A proline in a strand near the start of the chain marked the site studied on this target, a flavoprotein from Bacillota.

Target sequence: MDLLDISPCTGCSLSKLADGATDTSVLMMAKELYRNNKPVIIGIATNDGLGISAKSIGILLSTKNTYFIPFGHDNPIDKPNSLVAKFELTVPAVIEALKNQQIQPVLEKY

Starting minibinder sequence: QRFIFGNYDVEYENVTEEEAQKVLKKYITELTDPDHDYPLPIFLSEDGKEITMLLEKEDGTFVKIKIIL

Backbone model:
């Protein structure tokens, strides 16, 4: 396994990844990749991305070997805290992560 | 129409295109209903020209999606 893409990635798993928890099979897979200096990609899909999960996203944005599929608002009027990855950018994000680079821009315009 | 593979060519290993499209449609539905994590193991080819993504089927086997870079 050269890379793990967690897509979708829930707010619960964002928090657990940020805290270094390994209590699910997905988190254990991520731990194995981190141990081997291999990339983990996060495809965010959460209604609390700018709410409770904002802290976890901030930690993960600065975490080594952790890369995001570009993301932004899916509905800034009715769901102001919701963040969703642009999953059509998955392959470009994988290519950049395999080179140890975060695809840019990481924040996508609505 | 949104595609998670964008403009990349894809091939499916050891399944009919119809079966692969059913598995992919189910996965796309999960992207829009995000109540759980979905792990996608990814492998880079030796020559760097292809990636393989594993999508789990309901029976616990995998569809191998080869993406031509």
């Amino acid at each position: 396994m050269d890379l793990l893409d967690i897509s979708p990635c829930t707010g619960c798993s964002l928090s657990k990844l940020a805290d270094g928890a390994t209590d699910t099979s997905v988190l254990m897979m991520a731990k194995e990749l981190y141990r081997n200096n291999k990339p983990v990609i996060i495809g965010i899909a959460t209604n609390d991305g700018l709410g409770i999960s904002a802290k976890s996203i901030g930690i993960l944005l600065s975490t080594k070997n952790t890369y995001f599929i570009p993301f932004g608002h899916d509905n800034p009027i009715d769901k102001p805290n919701s963040l969703v990855a642009k999953f059509e950018l998955t392959v470009p994000a994988v290519i950049e992560a395999l080179k140890n680079q975060q695809i840019q821009p990481v924040l996508e315009k609505y | 129409q949104r595609f998670i593979f964008g403009n990349y060519d894809v091939e499916y290993e050891n399944v009919t295109e119809e079966e692969a499209q059913k598995v992919l449609k189910k996965y796309i539905t999960e992207l829009t209903d995000p109540d759980h994590d979905y792990p996608l193991p990814i492998f880079l080819s030796e020559d760097g020209k292809e990636i393989t993504m594993l999508l789990e089927k309901e029976d616990g086997t995998f569809v191998k999606i080869k993406i031509i870079l």

That proline, P8, belonged to a target strand that paired with the binder's second strand, while other binder side chains met the target helix bearing V91, V94, I95 and L98. All structures and binding outcomes here were computed, and none was measured. Each mutant was made from, and compared with, the best design so far, called the incumbent.

## Binder P39V

P39, in the binder's pairing strand, rested against target V26 and M29. Changing it to valine was predicted to be harmless. V39 kept both partners and added target L4, suggesting that either compact nonpolar residue suited this patch. The edit was not retained.

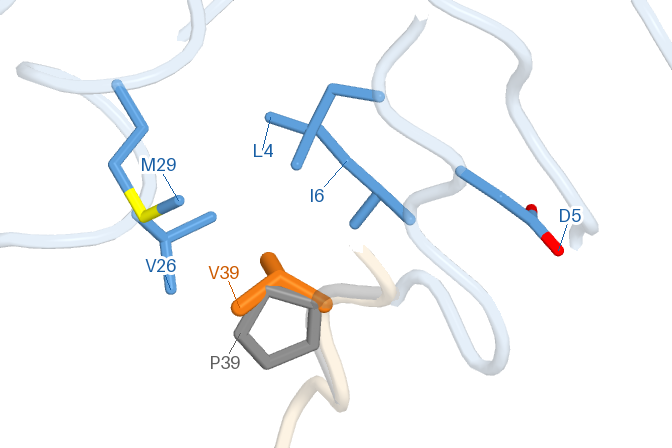
P39V beside target L4, V26 and M29, with the old side chain gray, the new one orange and target residues blue. Dashes in these pictures mark polar contacts in a single prediction; a bond that most other predictions lack is treated as absent in the text.

## Binder R2K and L69V

Of these loop residues, R2 had no steady partner and L69 touched target I95. Computed binding went down. K2 grazed target E88 and V69 still met I95. The shorter valine may have covered it less well, but either edit could have been responsible.

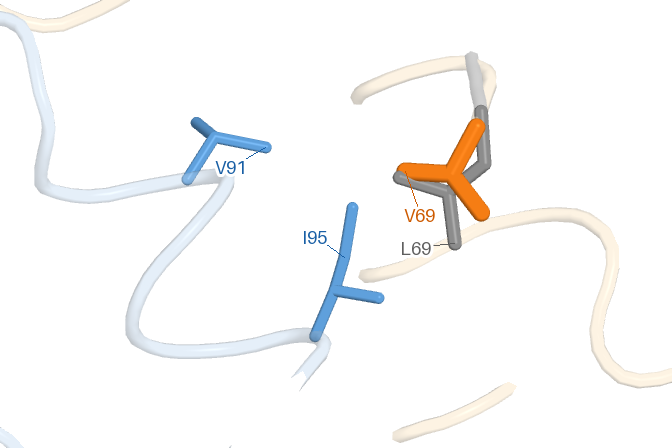
L69V with target V91 and I95.

## Binder L69Y

Here the leucine against target I95 became tyrosine, at a predicted loss. Y69 still reached I95, but binder Y27 lost its hydrogen bond to target S7, and contacts with target P8 and L98 lapsed. The larger ring may have disturbed the binder's seating.

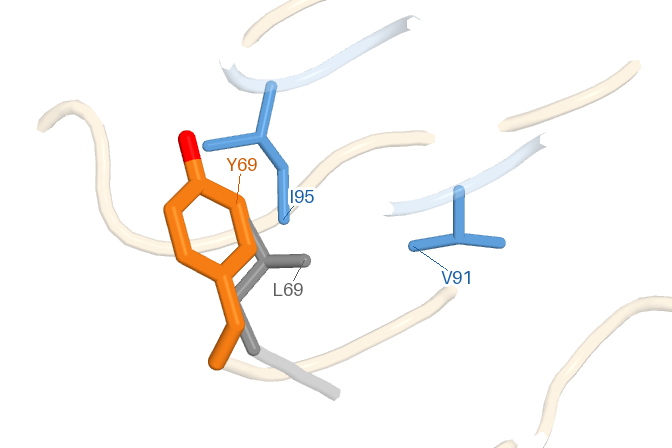
L69Y with target V91 and I95.

## Binder D35N

Loop residue D35 only brushed target T10. Removing its charge was computed to be unfavorable. N35 brushed T10 too, while the Y27 bond and L31's contact with target P8 disappeared. The aspartate may have helped shape the loop.

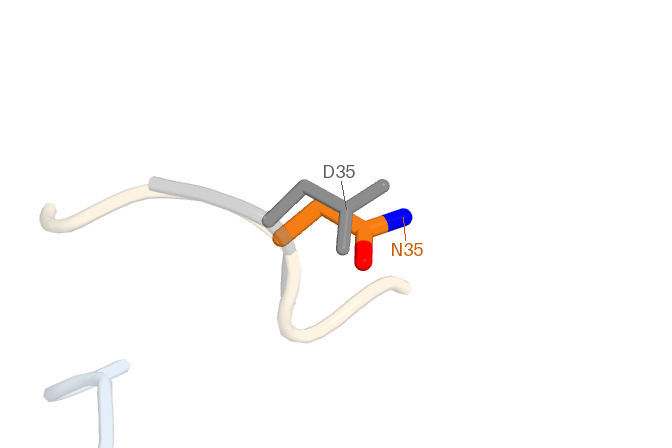
D35N, with no target residue near enough to draw.

## Binder F5S

F5, in a loop, made glancing contact with target V91. Serine there brought a large predicted loss, and the complex could not be placed reliably. So light a contact hardly explained this; the ring perhaps supported the binder's own fold.

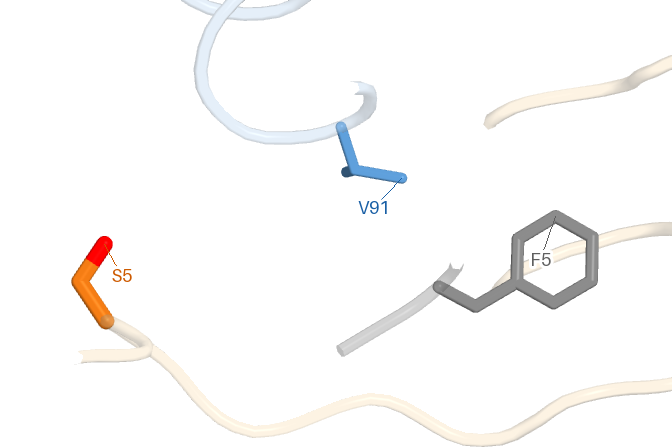
F5S beside target V91, overlaid on the earlier pose.

## Binder R2Y

Tyrosine replaced the arginine that lacked a steady partner. Predicted affinity was essentially unchanged, and the incumbent stayed. Y2 found no partner either, although neighboring F3 gained contact with target E88.

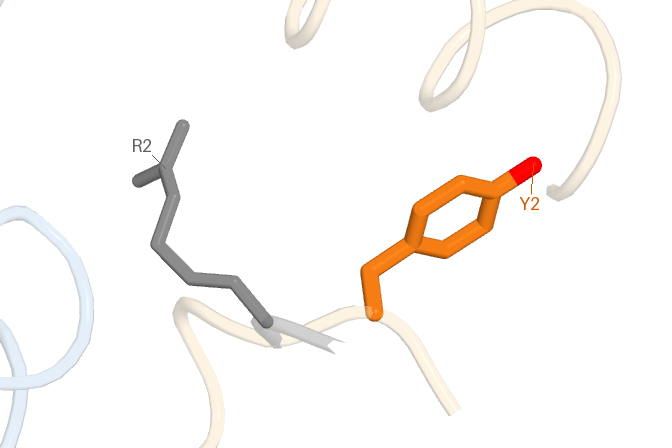
R2Y in overlaid poses, with no target residue near enough to draw.

## Binder F43M

F43, in the pairing strand, lay against target M1. The swap to methionine was predicted to be harmful. M43 kept that contact, so the reason was unclear, though a rigid ring may have offered M1 a better surface.

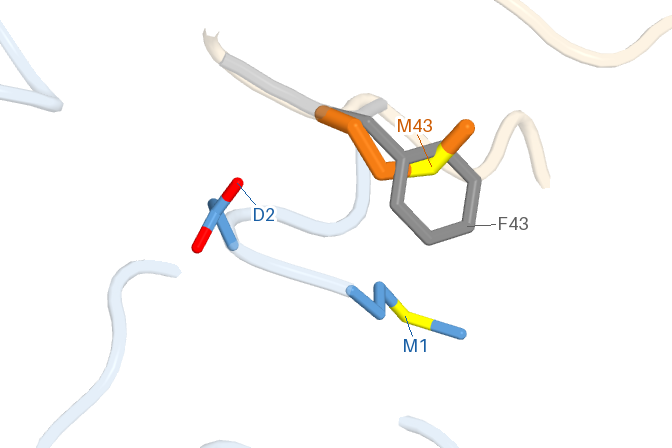
F43M with target M1 and D2.

## Binder E30K and L31A

In the binder's helix, E30 grazed target P8, while L31 touched target S7, P8 and F87. Computed binding fell sharply. K30 had no steady partner, A31 only skimmed target A45, and the Y27 bond was gone. Losing leucine's nonpolar bulk was a plausible cause, though the charge reversal may have contributed.

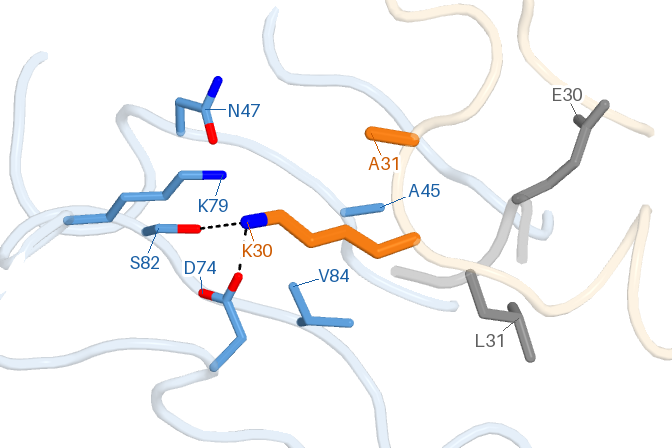
L31A and E30K in overlaid poses, with target A45, N47, D74 and K79.

## Binder R2M

Methionine was next placed at the unengaged R2. Predicted affinity was higher, and this mutant became the incumbent. M2 had no steady target contact; F3 gained target E88 and L31 lost target P8. Since R2Y had also brought F3 to E88 without a predicted benefit, the contacts did not explain the result.

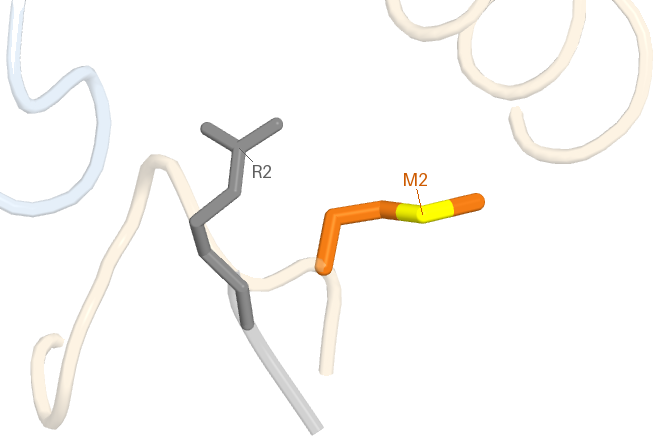
R2M in overlaid poses, with no target residue near enough to draw.

## Binder L31K

L31 now touched target S7 and F87. Lysine in its place was computed to be strongly unfavorable. K31 lay against target A45 and T46, hydrogen-bonded to N47 and S82, and formed a salt bridge with D74, close to the like-charged K79. Meanwhile binder F3 and I4 left target F87, and the Y27 bond broke. The new polar contacts apparently could not replace nonpolar packing around F87.

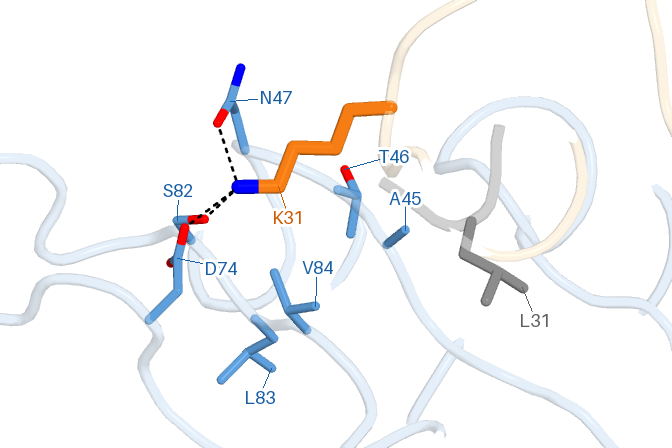
L31K in overlaid poses, with target A45, T46, N47, D74 and S82.

## Binder L40Y and I42R

Both residues belonged to the pairing strand: L40 made backbone hydrogen bonds with target D5, and I42 with D2 and L3, while also touching L3 and V94. The predicted loss was large. Y40 moved to target I6, S7, P8 and V26, and R42 to M1 and M29. The pairing slipped by one residue, with P41 taking D5, F43 taking L3, and Y38 losing its bonds to target S7 and P8. The bulkier or charged side chain probably did not fit the original register.

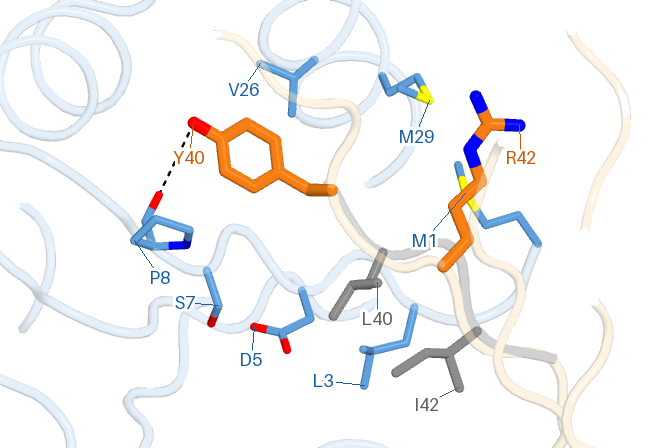
L40Y and I42R with target M1, L3, D5, S7, P8, V26 and M29.

## Binder Y8N and P34Y

In the binder's loops, Y8 covered target V91, P92 and I95, whereas P34 lightly touched T10, A45 and N47. Predicted affinity was much lower. N8 only grazed V91 and I95, while Y34 met target A45, T46, N47 and V84 and hydrogen-bonded to D74. Uncovering the nonpolar helix or losing proline's loop constraint could each have outweighed these additions.

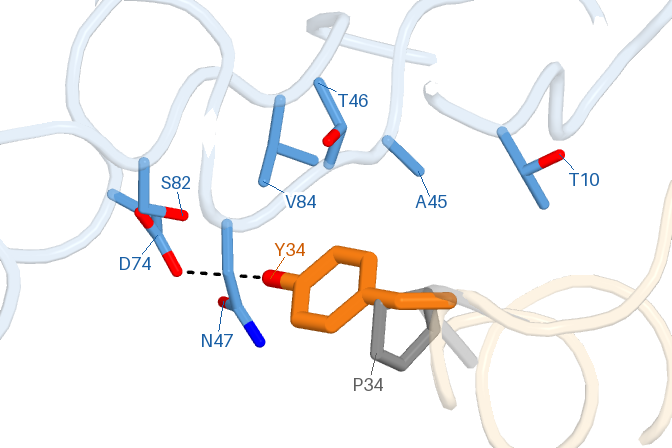
P34Y with target A45, T46, N47, D74 and V84.

## Binder L44A and I51Y

L44, in the pairing strand, bonded through its backbone to target D2 and touched L98; I51, in the next strand, met target V94. Computed binding dropped steeply, and no dependable complex emerged. Alanine may have left a gap, or tyrosine may have crowded the target helix.

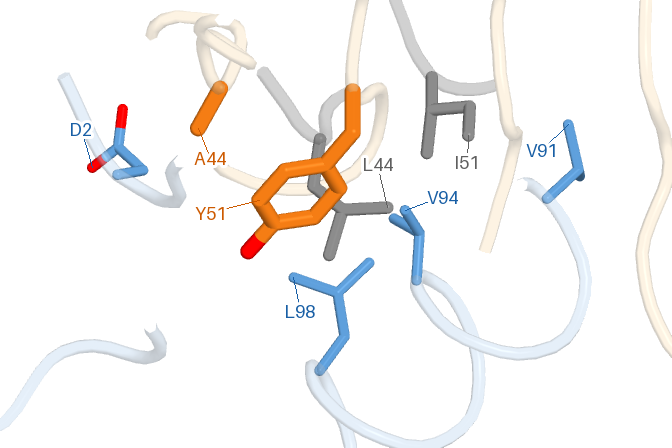
L44A and I51Y with target D2, V91, V94 and L98.

## Binder E30Y and L69I

E30 had been skimming target P8, and L69 touching target I95. This pair gave a predicted gain and joined R2M in the incumbent. Y30 settled against P8, and I69 kept I95. Aromatic rings often stack well on proline, offering a possible reason, but neither edit was tested alone.

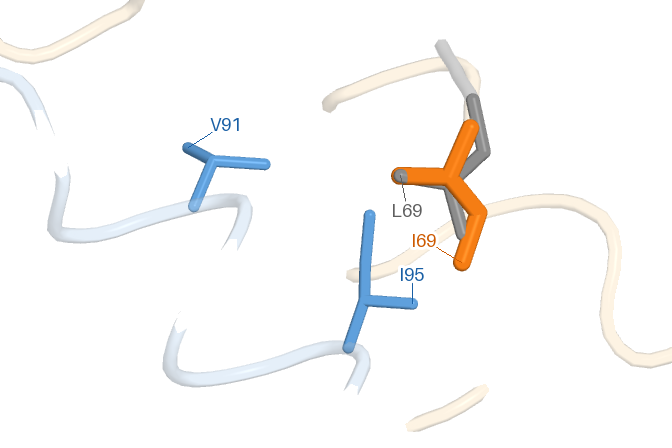
L69I with target V91 and I95.

## Binder D33A

Loop residue D33 lay at the fringe of target P8 and A45. Alanine was predicted to be harmful. A33 had no steady partner, and nearby contacts shuffled: binder L31 and P34 gained P8, H36 lost it, and D37 exchanged packing against target T10 for I6. Like D35, this aspartate may have organized the loop.

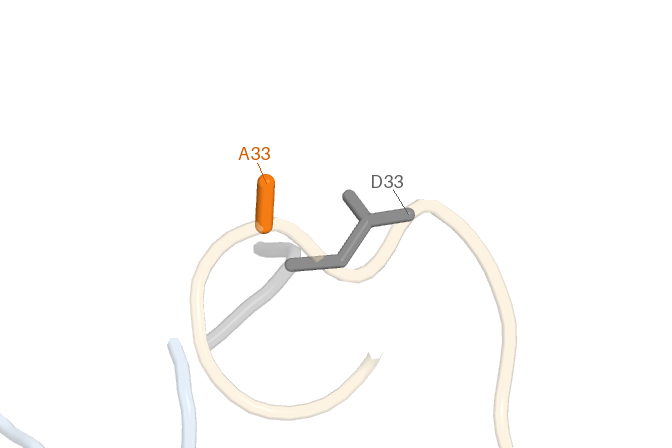
D33A, with no target residue near enough to draw.

## Binder Y30L and H36M

Helix residue Y30 and loop residue H36 both leaned on target P8. Computed binding held about level, so the incumbent remained. L30 kept P8, M36 grazed it and T10, and binder L31 and P34 closed onto P8. Nonpolar cover of the proline thus seemed achievable without a ring at position 30.

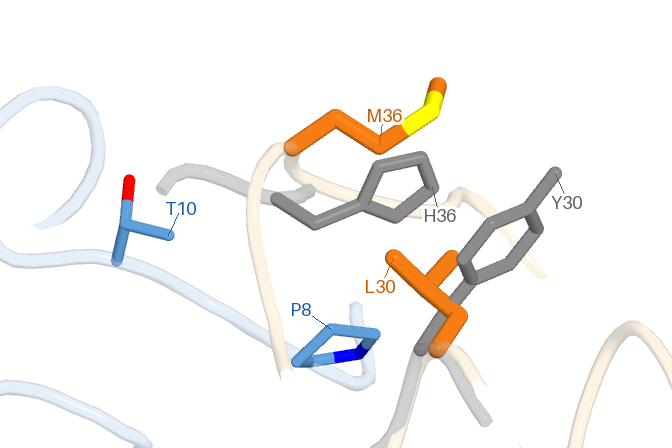
H36M and Y30L with target P8 and T10.

## Binder P41L

P41, midway along the pairing strand, touched target M1. With leucine, predicted affinity was far lower. L41 still met M1, but binder Y30 and H36 lost target P8, and P34 lost N47. Proline may have held the strand in a shape that positioned those distant residues.

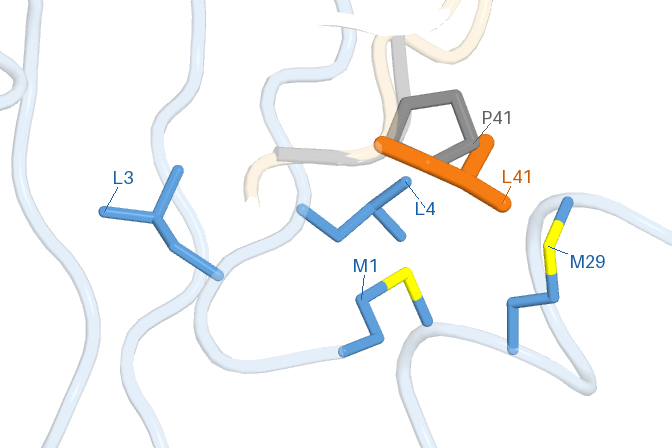
P41L with target M1, L3, L4 and M29.

## What the predictions favored

The best design carried R2M, E30Y and L69I, and was computed to bind better than the start, with a confidently modelled interface.

Final sequence: QMFIFGNYDVEYENVTEEEAQKVLKKYITYLTDPDHDYPLPIFLSEDGKEITMLLEKEDGTFVKIKIII

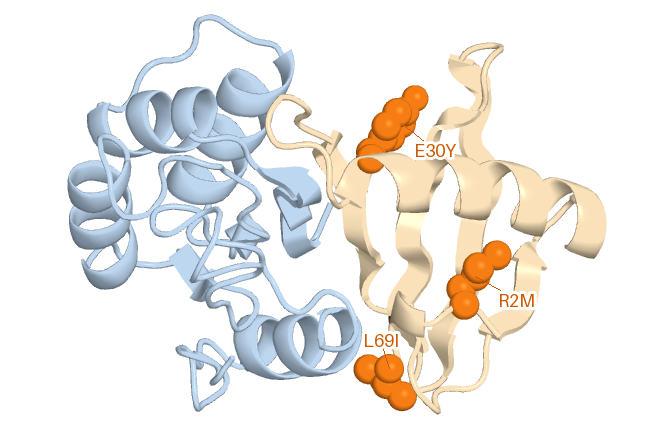
The final complex, with the target pale blue, the binder pale orange and side chains differing from the start as orange spheres.

The predictions favored a binder strand paired in register with target D2 through P8, using Y38, L40, I42 and L44, with proline or valine at 39, proline at 41 and phenylalanine at 43. The target's V91 to L98 helix was best served by the nonpolar surfaces of binder Y8, I42, L44, I51, I67 and I69, although most were never varied alone. Target F87 appeared to want leucine at binder 31, and P8 tolerated tyrosine or leucine at 30. The main side-chain hydrogen bonds, never edited directly, ran from binder Y27 to the backbone of target S7 and from D37 to T10 and S13.

Methionine at 2 was favored, as was keeping F5, D33 and D35, despite their scant target contact. The predictions argued against trading nonpolar packing for polar contacts near target D74, placing tyrosine at 69, and introducing bulk or charge that shifted the strand pairing.